Our target was an NlpC/P60 family protein from Hyphomicrobiales: MSASFDQIVAEAKSWIGVKFKKGGRDRMGVDCIGLLVNVGRSCGIEINDTTEYSFDPEPAKFQQLVYGQTDPMPFQGLKPGSIILLRQSIFPMHTGILSRDAHGRLSVINANLHKRQVVEQPYTDWKDMVISLRSYKGVV

The starting binder was this nanobody, numbered sequentially along the chain: QVQLVESGGGLVQPGGRLRLSCAASGFTSSIIIMQWYRQSPGTERELVAAIEIRDGIADYGDSVKGRFTISRDNAKTTVYLEMNSLKPEDTATYYCSAITREGFYWGRGTQVTVSS

Structure prediction before any mutation:
């Protein structure tokens, strides 16, 4: 059975409050890649990971990991359940999952170093930093 | 077909200068960011410079800051890397890359060798 965008959103929301941990890959702590991988796998999506790096990866490795395992999404509609690739400077080194908050407003669920946990933030906090919208492979 | 073609590499003495070019063609969506990476044998690719194509805002890796300059042409299809005060440590294959909303793309690379 194929995963749905609604299932991706529901799974991502279940991670809110999980601690930020560099290289973390479970409910004890995750980083942004760990969140991406765990959400996908919990929805039955085949997705490969690497935990080999002990530092922030070179930007090319990070970008290739994200782009190589996802399909592009159009920016029209900003569909919840999409993966959103973000820059923190000019270099795109962060990811999140697009969602809607309790008031129906667009939000980004992300493992956030400064907040020390997975948080849901307004999309408007990130809109000028968005590089790409992606989907997990096989999502309907 | 999407292509990124680097040129301008070569052999230069320490303290010398080179200008690399990367020409983009075949892209069906706007390029957001173009980047220069470099790689020496046995290492991972290192980010050298990046430029946001729309606004021309640039940033650099610490090892090249103040010595290298990234820029783009008016048509926004070619980026340049002006490399000044070259050191033996700058010896590497230099790769261009492009980020669009749809994908992340690499060029074939051009060799830069700084040797006395």

All the structures and outcomes here came from computation, not from measurement.

The first variant, carrying E52D in CDR2 and F104L in CDR3, gained a great deal of predicted affinity. The binder's shorter D52 kept the salt bridge to the target's R87 and now also packed against it. F104 had spread across the target's helical residues A60, Q63, Q64 and Y67, whereas leucine settled on just Q63 and Y67. Elsewhere, the binder's I33 reached the target's M93 and I131. Perhaps the smaller side chains let the binder seat differently, but we can't credit either mutation alone. Both were carried forward.

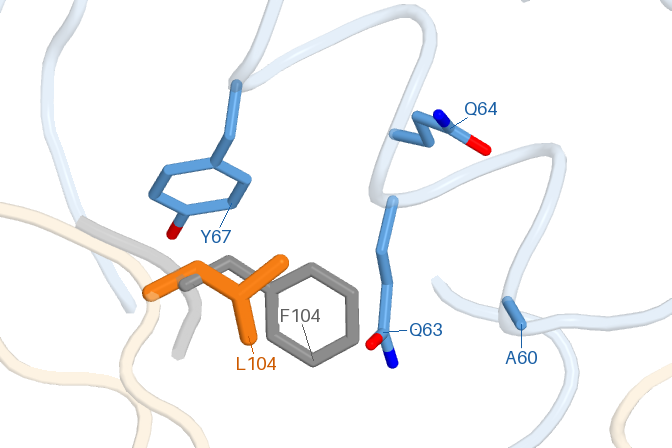
F104L beside target residues A60, Q63, Q64 and Y67, with the old side chain gray, the new one orange and the target's residues blue. Only one of the repeated predictions is pictured each time, with dashes for its possible hydrogen bonds; the description keeps to bonds found in a majority of the models.

Given D59R in CDR2, predicted binding dropped sharply from the best design so far. The aspartate had rested on the target's loop at I90 and F91 and hydrogen bonded to the F91 backbone. Arginine bonded to the backbone of target S89 instead, and the binder's residues 33, 50 and 59 all lost their packing on I90. The long side chain probably disturbed the fit around this hydrophobic loop, so D59 stayed.

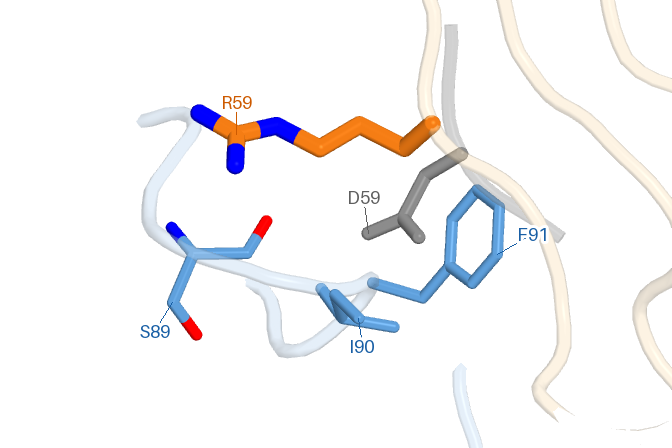
D59R beside target residues S89, I90 and F91.

R54K, also in CDR2, seemed to disfavor complex formation in the model. Although it sat near the target's like-charged R87, arginine had hydrogen bonded to the backbone of target V130. Lysine found no lasting contact. That suggested the reach and bonding geometry of arginine mattered beyond its charge, and R54 was retained.

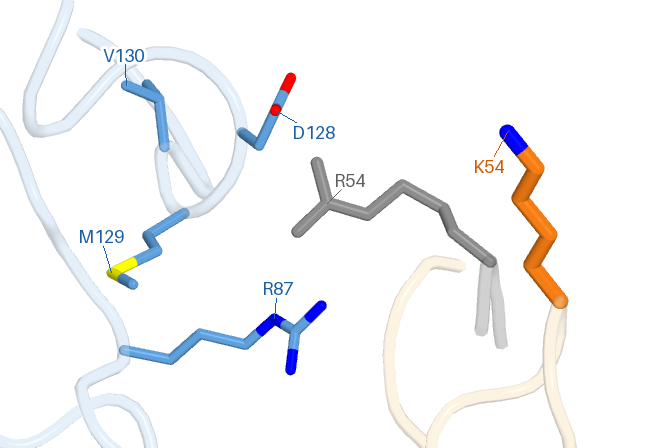
R54K with target residues R87, D128, M129 and V130.

The E102L variant, changed in CDR3, kept about the same predicted affinity and was not adopted. Both residues hydrogen bonded to the target's R134 through their own backbone, a kind of contact that can survive a change of side chain.

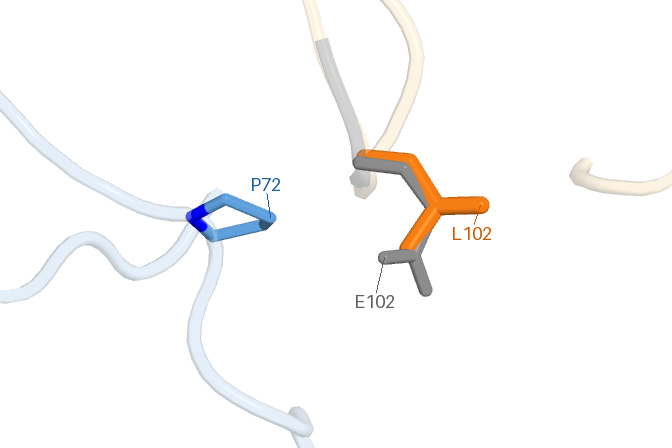
E102L near the target's P72.

With I32V in CDR1 and D55N in CDR2, computed binding fell steeply. Valine, a carbon shorter, only grazed the target's I131, where isoleucine had packed. Neutral asparagine gave up the salt bridge from the binder's D55 to the target's R87. Either loss could have been responsible, and neither mutation was kept.

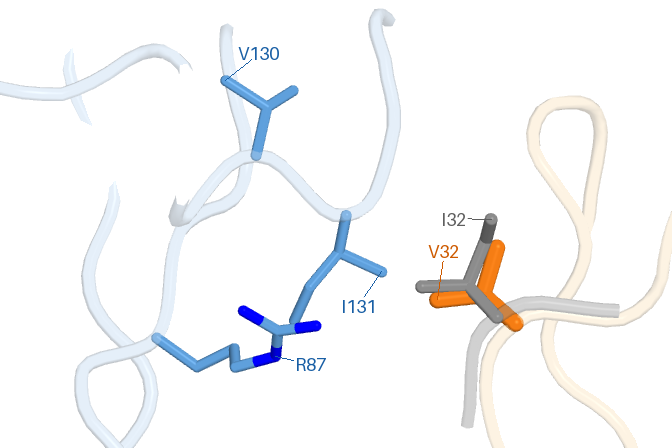
I32V with target residues R87, V130 and I131.

Relative to the best design so far, L104S was predicted to strongly disfavor the complex. The small, polar serine hardly reached the target's Q63 and Y67, which leucine had covered, and the binder's Q35 and Y37 lost their hydrogen bonds to Q63. Leucine apparently supported the neighboring polar contacts as well as its own, and it stayed.

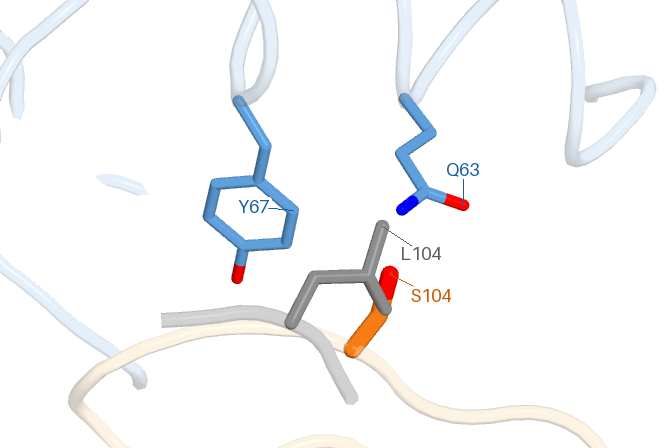
L104S facing the target's Q63 and Y67.

The variant pairing I57T in CDR2 with L104V in CDR3 lost predicted affinity and was set aside. Binder residue 57 only brushed the target's R87 and I90, before and after. Valine at 104 held on to the target's Y67 but no longer packed on Q63. Its shorter reach was the more visible explanation, though the mutations weren't separated.

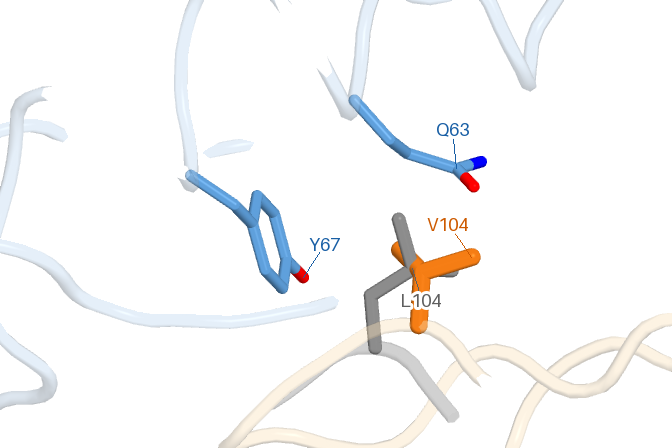
L104V facing the target's Q63 and Y67.

Modelled binding, given D52N in CDR2 and R101Y in CDR3, dropped. Asparagine lost the salt bridge to the target's R87. Tyrosine, like arginine before it, lay against the target's F75; it added packing on S132 and L133 and traded a hydrogen bond to the backbone of I131 for bonds to those of M73 and F75. The missing charge may have outweighed these gains, but the pair couldn't tell us what tyrosine would do alone. Both were left behind.

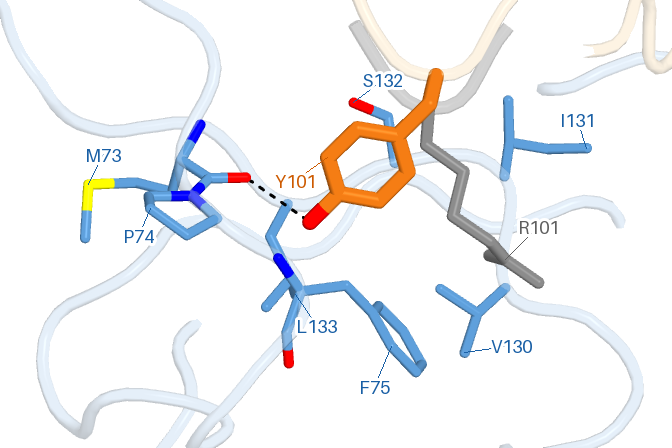
R101Y among target residues including M73, F75, I131, S132 and L133.

In CDR1, I32D appeared to work against the predicted complex, and isoleucine remained. Aspartate made only glancing contact with the target's I131, and the binder's I33 and I99 came away from the target's M93. A charged group was probably a poor partner for this nonpolar patch.

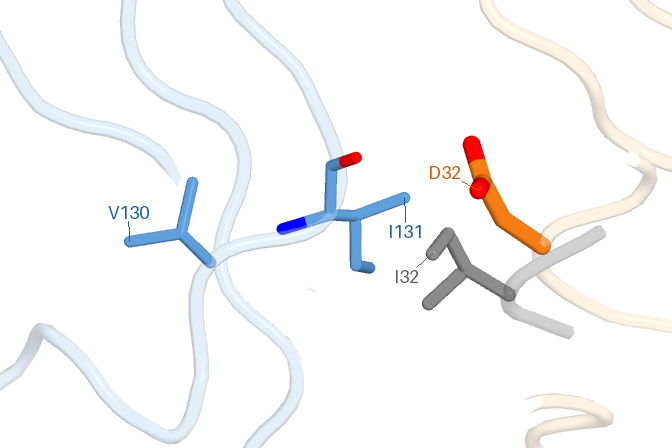
I32D beside the target's V130 and I131.

The I99M variant, in CDR3, gained predicted affinity. Isoleucine had touched the target's Y67, M93 and I131; the longer, more flexible methionine kept those contacts and extended to Q63. The binder's T100 also regained a backbone hydrogen bond to target Y67, and its W106 packed on target A60, although some packing on I90 was lost. Methionine seemed to fill this space better, and the variant became the best design so far.

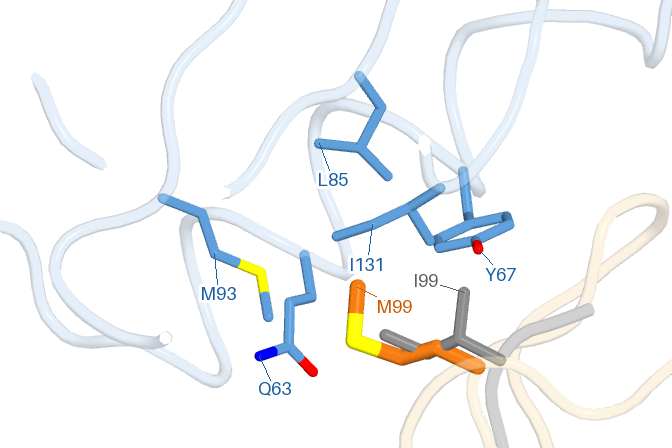
I99M among target residues Q63, Y67, L85, M93 and I131.

With T100L next door, predicted binding stayed about level. Leucine made the same backbone hydrogen bond to the target's Y67 as threonine, and its side chain found nothing new to pack against. T100 remained.

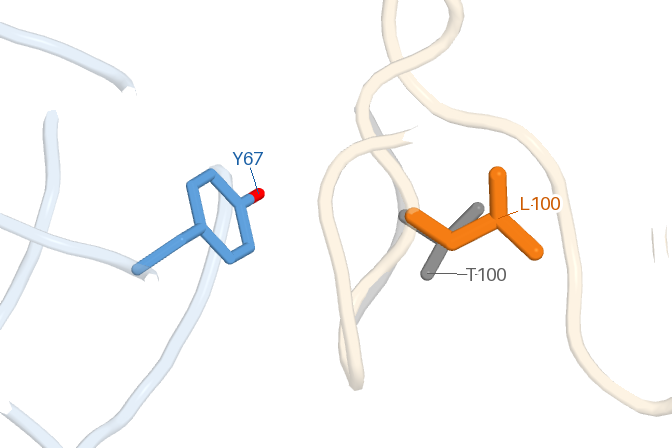
T100L beside the target's Y67.

Together, I32L in CDR1 and D52K in CDR2 were predicted to disfavor the complex heavily, and were discarded. The old residues had packed on the target's I131 and paired with its R87, respectively, but the variant couldn't be placed reliably, so we had no new contacts to read. Repulsion between lysine and R87 was plausible, though the altered shape at 32 may also have contributed.

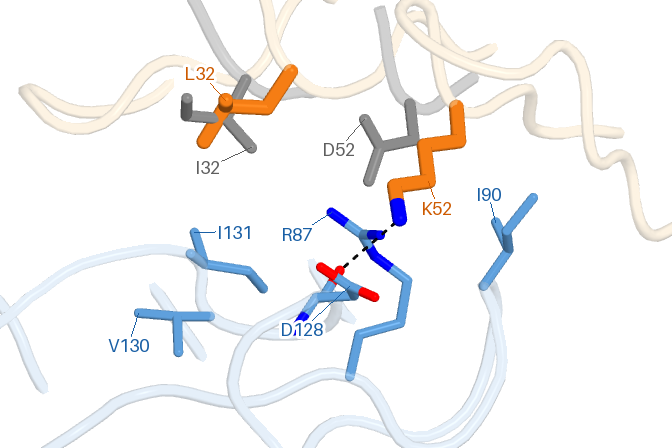
D52K and I32L with target residues R87, I90, D128, V130 and I131.

The E102L variant, made this time on the design containing M99, gained predicted affinity and was carried forward. Leucine preserved glutamate's backbone hydrogen bond to the target's R134 and now also packed on P72, in a target loop. Remember that this mutation had made little difference earlier. Perhaps M99 had shifted CDR3 enough to bring P72 within reach: a mutation's value can depend on its background.

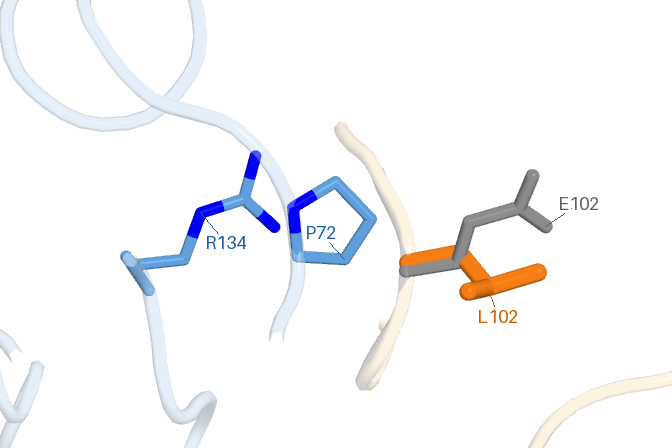
E102L with the target's P72 and R134.

Given L104Q, expected binding dropped a long way. Glutamine still packed on the target's Q63 and Y67 and even added a hydrogen bond to Q63, while the binder's I57 and W106 lost their packing on target I90 and A60. The local contacts didn't explain so large a fall; the cost of burying a polar amide might. Leucine stayed.

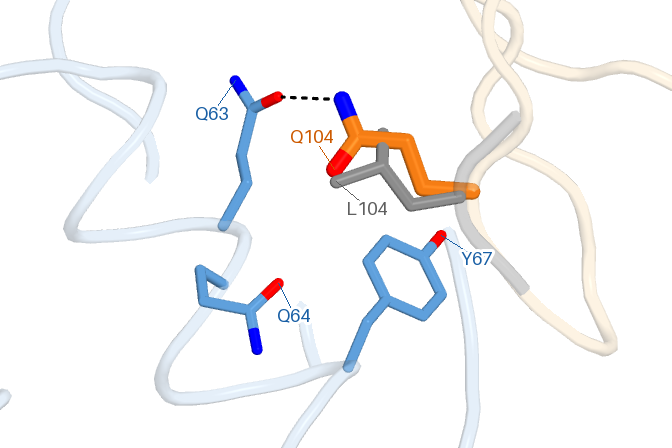
L104Q with target residues Q63, Q64 and Y67.

L102I seemed to leave modelled complex formation essentially unaffected, so L102 was retained. Isoleucine reproduced both the packing on the target's P72 and the backbone bond to R134, suggesting that either hydrophobic shape would serve.

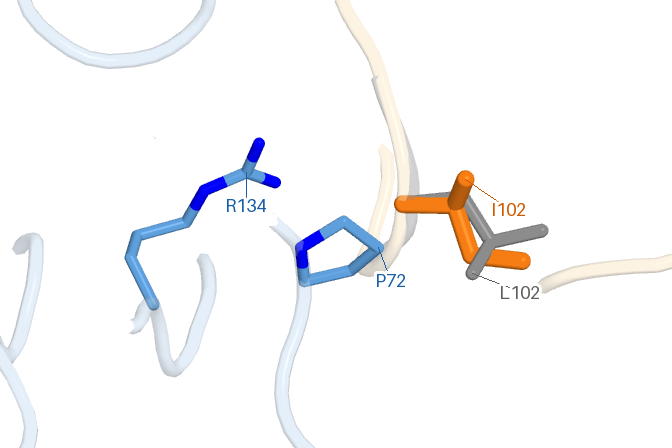
L102I with the target's P72 and R134.

The best design overall carried E52D, I99M, E102L and F104L. Its interface was modelled with confidence, and it was predicted to bind far better than the start.

Its sequence was: QVQLVESGGGLVQPGGRLRLSCAASGFTSSIIIMQWYRQSPGTERELVAAIDIRDGIADYGDSVKGRFTISRDNAKTTVYLEMNSLKPEDTATYYCSAMTRLGLYWGRGTQVTVSS

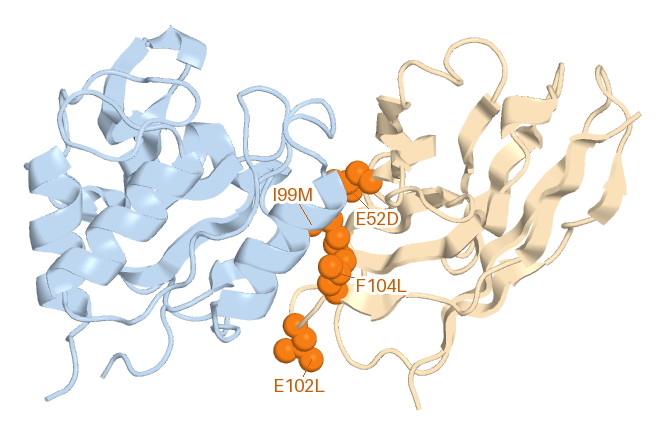
The whole final complex, with the target pale blue, the binder pale orange and the side chains that differ from the start as orange spheres.

So what did this target want from a binder? Around the target's R87, the predictions favored aspartates at binder positions 52 and 55. They also favored the binder's R54 for reaching the backbone of target V130, and its D59 against the target's I90 and F91 loop. Along the target's helix, the binder's Q35 and Y37 supplied hydrogen bonds and its E44 a salt bridge, though these were never varied.

Elsewhere they favored hydrophobic side chains of suitable size: isoleucine at 32 against target I131, methionine at 99 spanning target Q63, Y67, M93 and I131, leucine at 104 on target Q63 and Y67, and, with M99 present, leucine or isoleucine at 102 on target P72. They argued against polar residues at 104, aspartate at 32, lysine at 54 and arginine at 59. Less certainly, because those mutations came in pairs, they also argued against valine at 32 or 104 and against removing or reversing the negative charges facing R87.